# Mutational analysis of a nanobody designed against Cas6/Csy4

The starting design is a 119-residue nanobody set against a helix, a strand and neighbouring loops of the type I-F CRISPR-associated endoribonuclease Cas6/Csy4 from Deferribacterales. All structures and outcomes here are computed predictions, with no experimental measurement behind them.

Target sequence: MTHYIDIKMVPPVEVNVPVVLNKVFSRFHKTLIQEECPELAISFPAEKKQKGSPLGDILRIHGNEKELKFFMKTNWLGGMKDYVKFGMVKSVPSNAEHVVVRRVQVKSSAERIRRRQIKRHGLTEEEAREKIPDSLEKRIKEPYIDVKSGSTGNSFRLFIRQEKVSEPRLGGFNKYGLSKGGTVPFF

Starting nanobody: QVQLAETGGGLVQPGGARTLSCAASESILSMSELGWYRQAPGKPRELVAEIDSDGLIMYGDSLKGRFTISRDNAANTVNLQMNNLAPEDTALYYCNALRDSEEGLEIYWGQGTQVTVSS

The predicted pose of the binder on its target:
């Protein structure tokens, strides 16, 4: 990861930073899936810098210069000129730290446990919900991206942890740009 | 497998108006996002308009004010009203839908409907 581009959230008064970040993230994910894009990675350099915005107001995208320029040519931020600012692709500074930016999953989703109980024990959905209500889910304290579902479905949360490490690691990144073991520059 | 079918394309005089409609094979209420894109010959596909499940609307650059996206839950359609059409609006117009879940992102495209603005 030799280069980066920052997408800065600059929402109008009516819209807060996390809402814009969720939308930018959704566009990034959609574009990674739709295009023959290389493995790009993301980080949140402004994490914990602002009240009400746990991941901050910057989505940083990591890759090489050619990959990042190709990705930006897809016009993936169409319609968002009033909500974001971004500049040109830049080189990573030589003294950058290293972080692993990964998804933290809920170990036991109430819905997954209920589904298992229905399959294994013959419960109705009503019986399973009574035994395993949504309130039993352990709350994770990490910051998250809200992924909105349709009005008849459930939204879900991508909990994100950024952990500093002493040495860079090579590794893949998933279709969210989140680490499967690899590091990104942090600065 | 969600199928999307666009209607309403065709030949339009400059300054004219046209409504495109997209019918979905499943409830549009189950989609996290619905939208219209277009592609002119030799150009990349570009956003025309999108509406998410919270009702947030985004328009492509320079299209706000002329184009209006809406959804009709009773008809199960997403519609694009296009006004004051110009030859630059000539393109193949595609309906797009997303379904987001913990199992992944599903992306659906229609086959497109051609809009041609003559001189």
């Amino acid at each position: 990861m030799t280069h980066y581009i920052d997408i800065k959230m600059v929402p109008p008064v009516e819209v807060n930073v996390p809402v814009v970040l969720n939308k930018v993230f959704s566009r990034f994910h959609k574009t990674l899936i739709q295009e023959e894009c290389p493995e790009l990675a993301i980080s949140f350099p402004a994490e914990k810098k602002q009240k009400g915005s746990p991941l901050g107001d910057i989505l940083r995208i990591h890759g090489n210069e050619k990959e990042l320029k190709f990705f930006m040519k897809t016009n993936w931020l169409g319609g968002m000129k009033d909500y974001v600012k971004f500049g040109m692709v830049k080189s990573v500074p030589s003294n950058a730290e290293h972080v692993v930016v990964r998804r933290v999953q809920v170990k036991s989703s109430a819905e997954r446990i209920r589904r298992r109980q229905i399959k294994r024990h013959g419960l109705t959905e009503e019986e399973a919900r009574e035994k395993i209500p949504d309130s039993l889910e352990k709350r994770i304290k990490e910051p998250y991206i809200d992924v909105k579902s349709g009005s008849t479905g459930n939204s879900f949360r991508l909990f994100i942890r950024q952990e500093k490490v002493s040495e860079p690691r090579l590794g893949g990144f998933n279709k969210y740009g989140l680490s499967k073991g690899g590091t990104v520059p942090f600065f | 497998q969600v199928q999307l079918a666009e209607t309403g394309g065709g030949l339009v005089q400059p300054g004219g108006a046209r409504t495109l409609s997209c019918a979905a094979s499943e409830s549009i209420l189950s989609m996290s996002e619905l939208g219209w894109y277009r592609q002119a010959p030799g150009k990349p596909r570009e956003l025309v308009a999108e509406i998410d499940s919270d009702g947030l609307i985004m328009y492509g650059d320079s299209l706000k004010g002329r184009f209006t996206i809406s959804r009709d839950n009773a008809a199960n359609t997403v519609n694009l009203q296009m006004n004051n059409l110009a030859p630059e609006d000539t393109a193949l117009y595609y309906c797009n839908a997303l379904r987001d879940s913990e199992e992944g992102l599903e992306i659906y495209w229609g086959q497109g409907t051609q809009v041609t603005v003559s001189s």

Numbering is sequential along each chain and follows no antibody scheme. Binder Glu33 and Glu50 form salt bridges with a basic helical face made of target Lys23, Arg27 and Lys30, while CDR3 residues Leu105 and Ile107 cover the same helix around target Ile33. CDR1 follows the target's Ser149–Thr152 loop, and CDR2 reaches target Met80 and Tyr83. Each candidate mutates the current lead, initially this design, and is compared with it.

## 1. Asp100Trp/Ser101Thr

Asp100Trp/Ser101Thr, in CDR3, gives a large predicted gain and becomes the current lead. Where aspartate meets only target Val147, tryptophan also lies against His29, Tyr176 and Ser26, and hydrogen-bonds to that serine. Its indole plausibly fills the space between helix and strand, though the two mutations are not separated here. Residue 101 still only grazes target Phe156, and binder Asp52 gains a salt bridge to target Lys23.

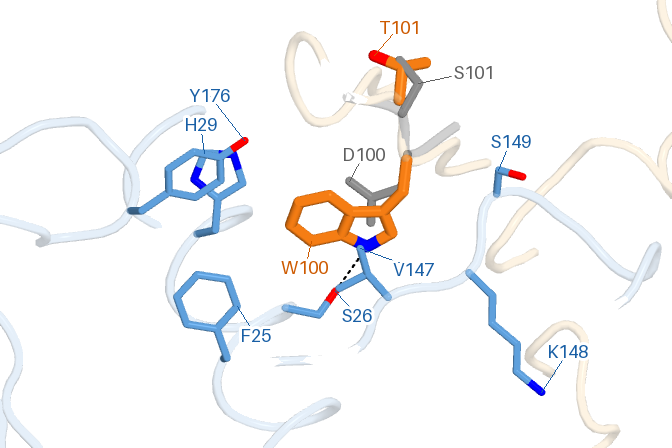
Asp100Trp/Ser101Thr, with old side chains gray, new ones orange, and target residues including Ser26, His29, Val147 and Tyr176 blue. Throughout, dashed lines are the polar contacts of just the one model drawn; the text follows the consensus of the predictions, so the two can differ.

## 2. Met58Ala

Met58Ala, in CDR2, scores below the current lead. Methionine reaches target Lys23, Met80 and Tyr83, whereas alanine meets only Gly79. A methyl group is probably too small to cover this patch.

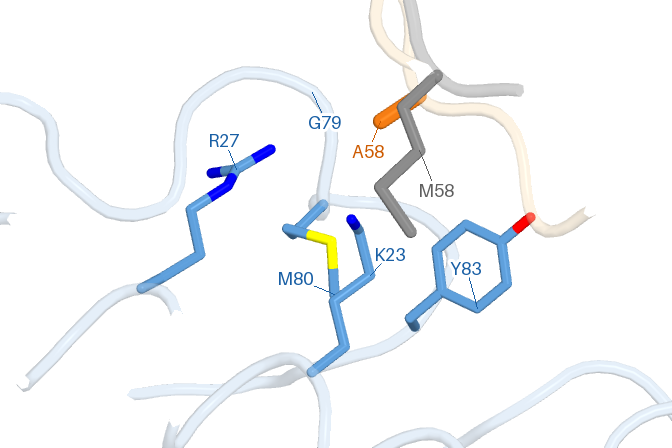
Met58Ala beside target Lys23, Gly79, Met80 and Tyr83.

## 3. Trp100Asp/Leu105Ile

Trp100Asp/Leu105Ile is predicted to be strongly deleterious. It removes the indole and reshapes the side chain lying on target His29, Lys30 and Ile33. The candidate cannot be placed reliably on the target, so its contacts offer no explanation.

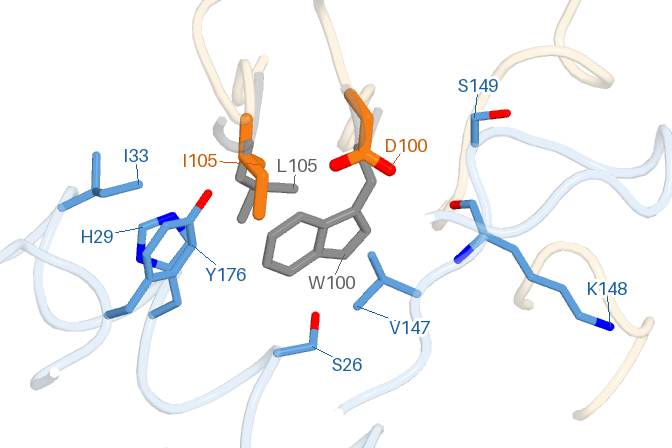
Trp100Asp/Leu105Ile laid onto the earlier design's pose, with target Ser26, His29, Ile33 and Val147.

## 4. Leu56Ile/Glu102Ile

A large predicted loss follows Leu56Ile/Glu102Ile. CDR2 residue 56 gives up a marginal contact with target Tyr83, while CDR3 residue 102 stays against target Phe156 despite losing its charge. Binder Trp100 loses its hydrogen bond to target Ser26, but these modest changes do not explain so large an effect.

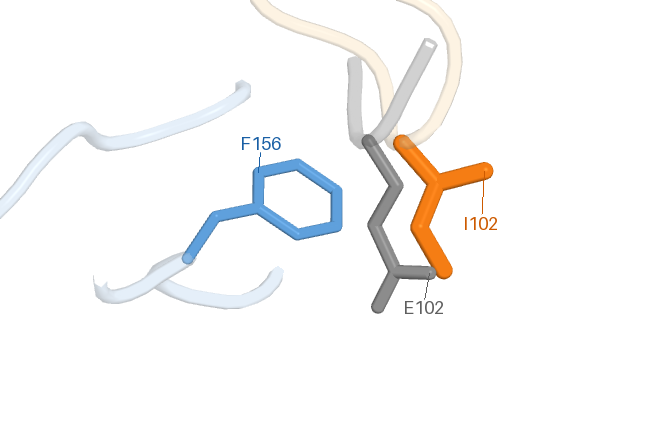
Glu102Ile beside target Phe156.

## 5. Ile107Thr

Ile107Thr scores far below the current lead. Isoleucine rests on target Lys30, Ile33 and Gln34, whereas the smaller, polar threonine holds no lasting contact. Target Lys30 also trades its hydrogen bond with binder Asn96 for salt bridges with binder Glu33 and Glu50. These apparently cannot make up for the lost nonpolar cover on the helix.

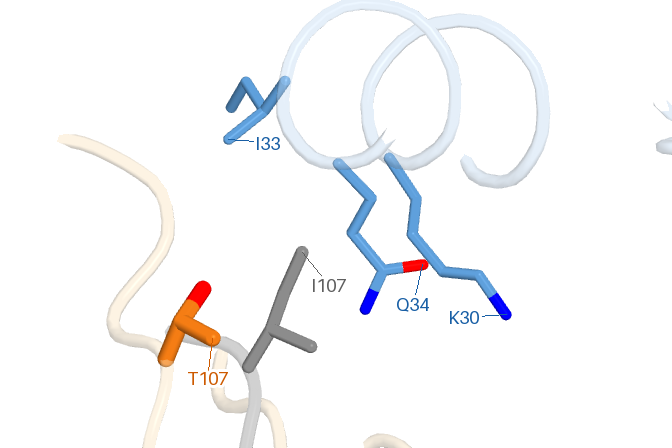
Ile107Thr with target Lys30, Ile33 and Gln34.

## 6. Ser53Asp

The CDR2 mutation Ser53Asp is predicted to be deleterious. Aspartate keeps serine's contacts with target Gly150 and Ser151, including the hydrogen bond to the Gly150 backbone, and reaches Lys148 without forming a salt bridge. Partly burying an unpaired charge may cost more than the added contact returns.

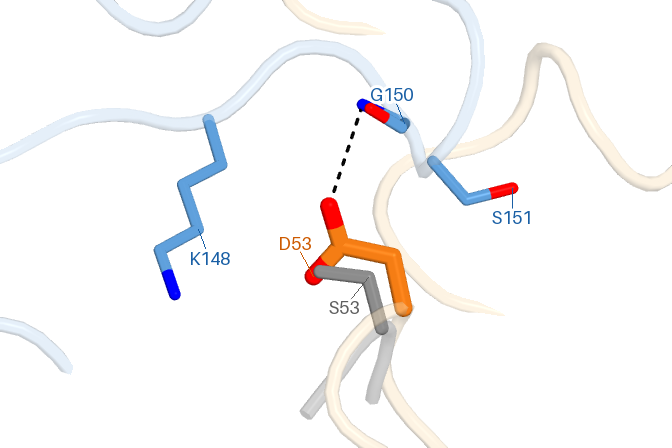
Ser53Asp near target Lys148, Gly150 and Ser151.

## 7. Asn96Glu/Leu105His

Asn96Glu/Leu105His brings a large predicted loss. In the current lead, both CDR3 residues engage target Lys30, asparagine by a hydrogen bond and leucine by nonpolar contact. Added charge and polarity may suit this region poorly, but no dependable model of the complex emerges to show how.

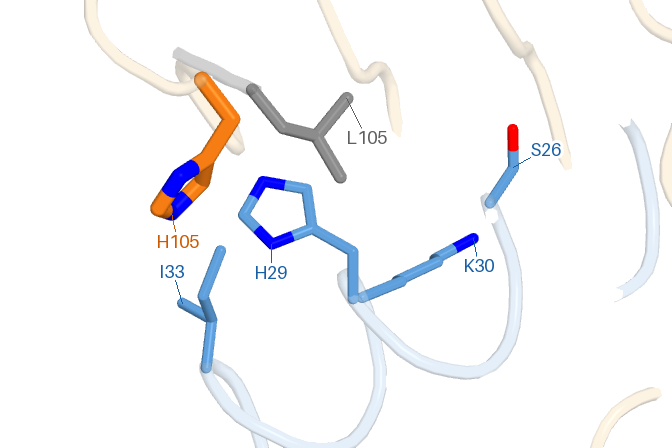
Leu105His with target Ser26, His29, Lys30 and Ile33.

## 8. Trp100Tyr/Ile107Val

With Trp100Tyr/Ile107Val, the candidate scores far below the current lead. Tyrosine retains target Ser26, His29 and Val147 but exchanges Tyr176 for Phe156. Valine has no stable hold on the helix, and binder Trp109 parts from target Gln34. The resemblance to Ile107Thr suggests that position 107 needs reach as well as hydrophobicity, although either mutation could contribute.

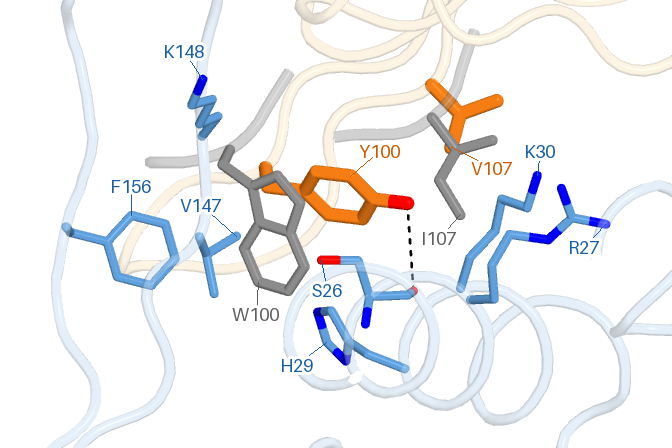
Trp100Tyr/Ile107Val among target Ser26, His29, Lys30, Val147 and Phe156.

## 9. Arg99Leu

Arg99Leu, in CDR3, produces a predicted loss. Both residues merely brush target Ser149, so direct contacts do not account for it. The adjacent binder Trp100 loses its hydrogen bond to target Ser26, possibly reflecting a change in loop shape.

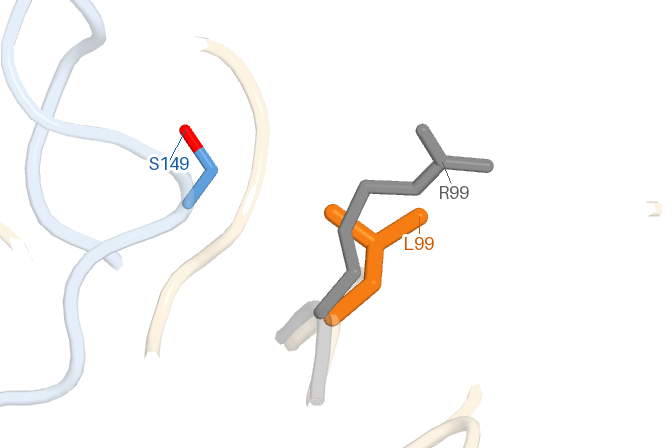
Arg99Leu beside target Ser149.

## 10. Thr101Tyr/Leu105Trp

Thr101Tyr/Leu105Trp is predicted to be highly deleterious. Large aromatics replace a peripheral threonine and the leucine seated on target His29, Lys30 and Ile33. Crowding is conceivable, but the candidate's placement is too uncertain to establish a cause.

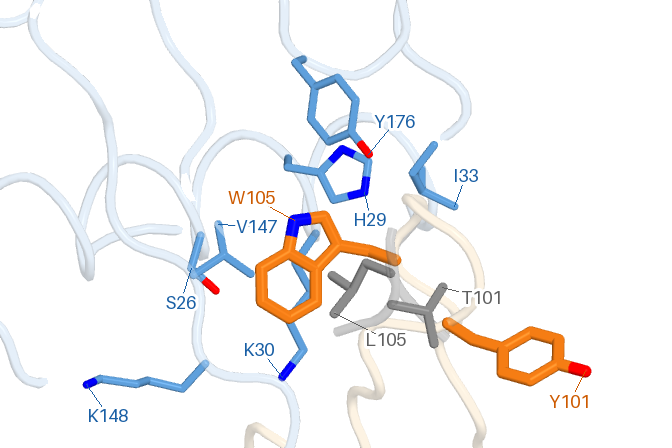
Thr101Tyr/Leu105Trp with target His29, Lys30, Ile33, Val147 and Tyr176.

## 11. Leu105Phe

Leu105Phe scores below the current lead. The ring keeps target Lys30 and Ile33 but shifts from His29 to Gln34, and binder Tyr37 and Asn96 lose their hydrogen bonds to target Lys30. Extra bulk seems to disturb this polar network, outweighing new contacts from binder Leu56 to target Val15, Lys23 and Tyr83.

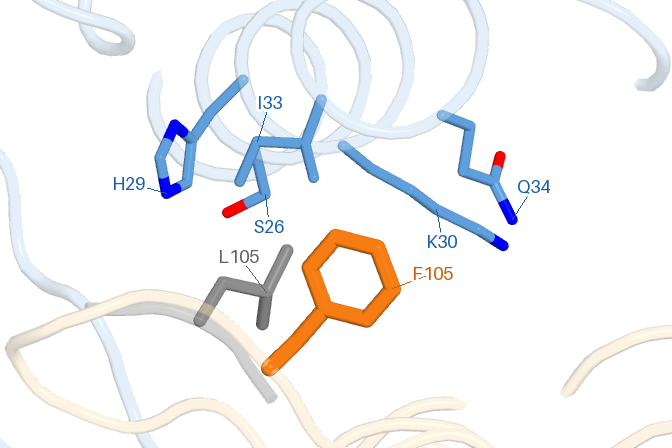
Leu105Phe near target His29, Lys30, Ile33 and Gln34.

## 12. Trp100Ile

For Trp100Ile, the predicted loss is large. Isoleucine touches target Val147 and Phe156 but abandons Ser26, His29 and Tyr176, and a new salt bridge from binder Asp61 to target Lys81 does not compensate. This single mutation suggests that hydrophobicity alone is insufficient and that the indole's span from strand to helix matters.

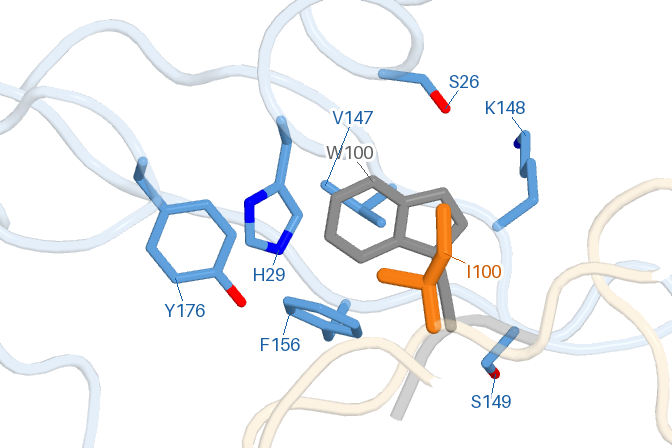
Trp100Ile among target Ser26, His29, Val147, Phe156 and Tyr176.

## 13. Asn96Gln/Leu105Val

Asn96Gln/Leu105Val is predicted to be deleterious. Glutamine preserves the hydrogen bond to target Lys30 and adds one to Gln34, while the valine backbone bonds to target His29. However, binder residues 105 and 107 no longer lie against target Lys30. Covering that lysine's aliphatic stem may be worth more than the added polar contacts.

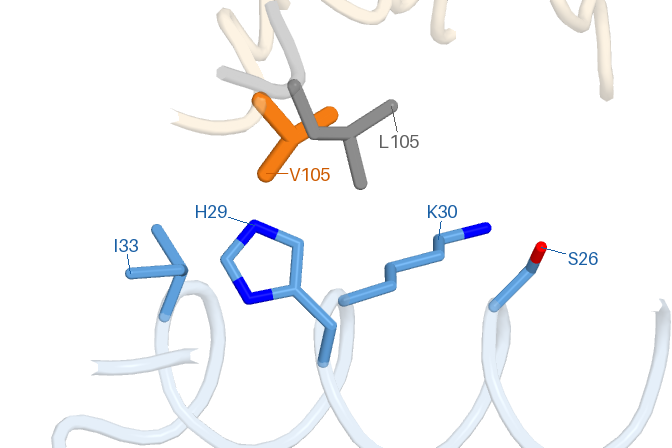
Leu105Val with target Ser26, His29, Lys30 and Ile33.

## 14. Leu29Lys/Ile107Arg

Leu29Lys/Ile107Arg scores far below the current lead. CDR1 residue 29 keeps its main-chain hydrogen bond to target Ser151, but arginine only skims target Lys30 and Gln34 and leaves Ile33. Lost nonpolar contact and added positive charge near a basic surface are both plausible causes.

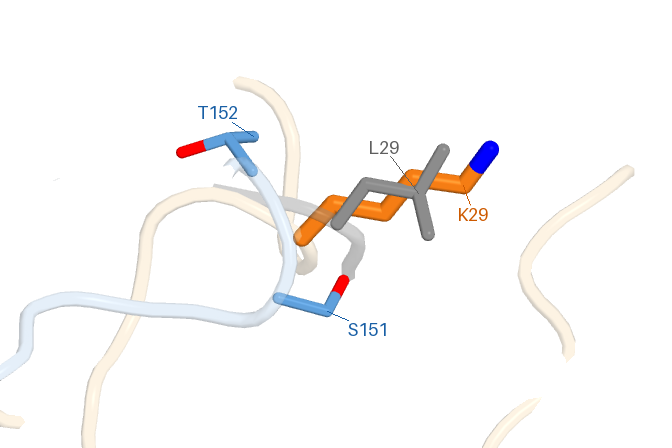
Leu29Lys beside target Ser151 and Thr152.

## 15. Ser30Thr/Ser53Leu

Ser30Thr/Ser53Leu is predicted to be neutral and is not carried forward. Leucine lies along target Lys148–Gly150 without serine's hydrogen bond to Gly150, while binder Thr30 in CDR1 gains a main-chain bond to that glycine, perhaps in compensation. The bond from binder Trp100 to target Ser26 disappears here too, so its absence alone is a weak explanation for earlier losses.

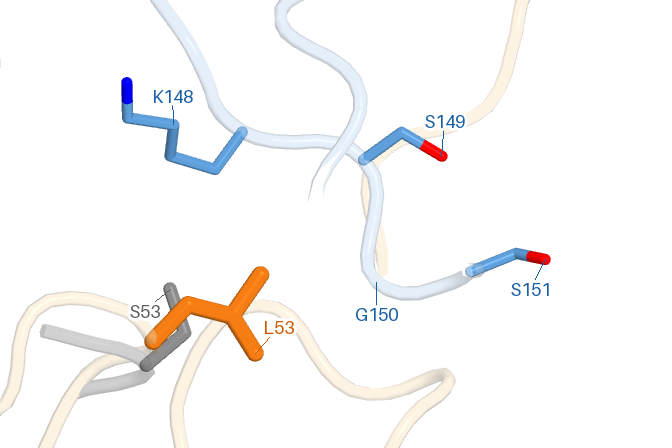
Ser53Leu with target Lys148, Ser149, Gly150 and Ser151.

## 16. Met58Ile

Met58Ile yields a predicted gain and is retained in the current lead. Isoleucine keeps target Lys23 and Met80 and exchanges Tyr83 for Gly79. Binder Asp61 gains a hydrogen bond to the target Gly79 backbone, and binder Leu29 meets target Thr152. The branched, less flexible side chain may seat better against the loop while supplying the bulk that alanine lacks.

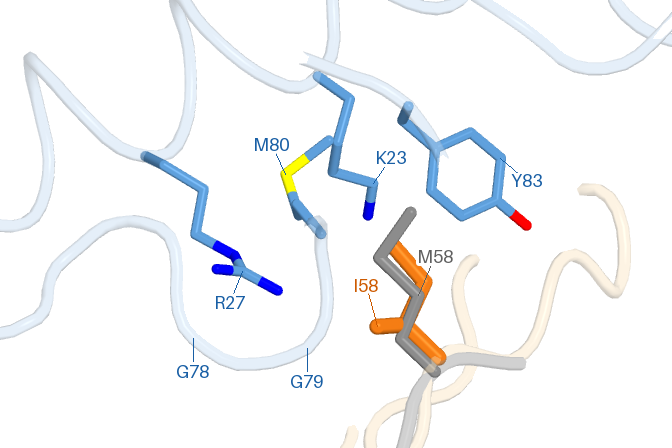
Met58Ile near target Lys23, Gly79, Met80 and Tyr83.

## 17. Glu50Ile/Leu98Glu

Glu50Ile/Leu98Glu scores below the current lead. In CDR3, Glu98 turns a nonpolar contact with target Lys30 into a salt bridge. In CDR2, Ile50 forfeits the bridges to target Lys23 and Arg27, and binder Ile58 loses touch with that Lys23. The new charge pair apparently does not replace what is removed.

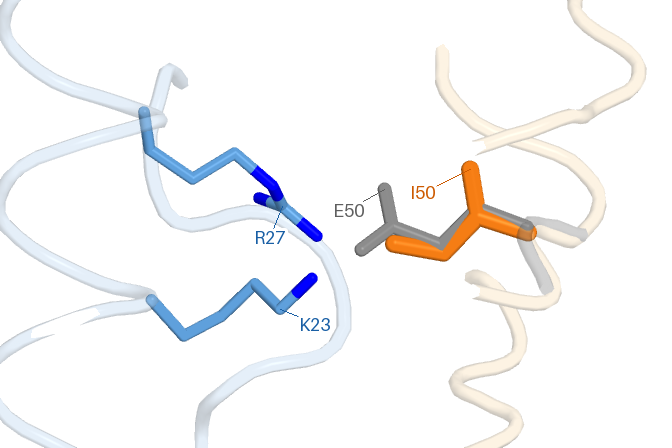
Glu50Ile beside target Lys23 and Arg27.

## The final design and what the target favors

The best design overall carries Met58Ile/Asp100Trp/Ser101Thr. It scores far above the starting design, and its interface is predicted with confidence.

Final nanobody: QVQLAETGGGLVQPGGARTLSCAASESILSMSELGWYRQAPGKPRELVAEIDSDGLIIYGDSLKGRFTISRDNAANTVNLQMNNLAPEDTALYYCNALRWTEEGLEIYWGQGTQVTVSS

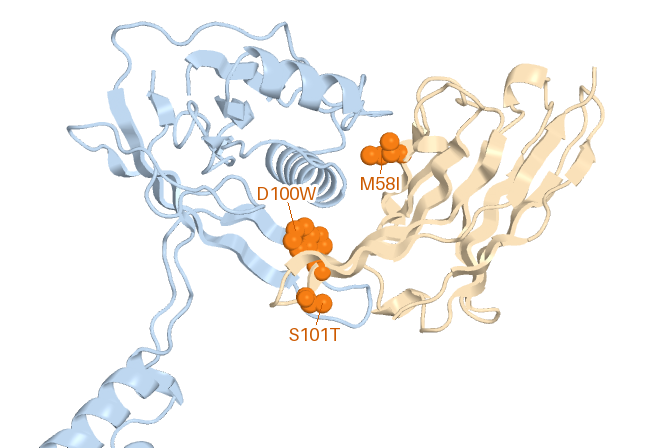
The whole final complex, with the target pale blue, the binder pale orange and side chains that differ from the start as orange spheres.

The predictions favor closely fitted nonpolar side chains next to acidic ones. At binder position 100 they favor tryptophan, which links target Ser26 and His29 to Val147 and Tyr176. Binder Leu105 and Ile107 cover the helix around target Lys30 and Ile33, and every candidate altering either scores lower, although only Leu105Phe and Ile107Thr are examined alone. Binder position 58 does best with a medium-sized branched hydrophobe.

Around these positions, the final model pairs binder Glu33, Glu50 and Asp52 with target Lys23, binder Glu50 with target Arg27, and binder Asp54 with target Lys148. Binder Tyr37 and Asn96 hydrogen-bond to target Lys30, and binder Trp109 to target Gln34.

The predictions argue against smaller side chains at binder positions 58, 100 and 107, aromatic bulk at 105, aspartate at 53 and leucine at 99. They also disfavor giving up nonpolar cover on the target helix, even when new hydrogen bonds or salt bridges appear in its place.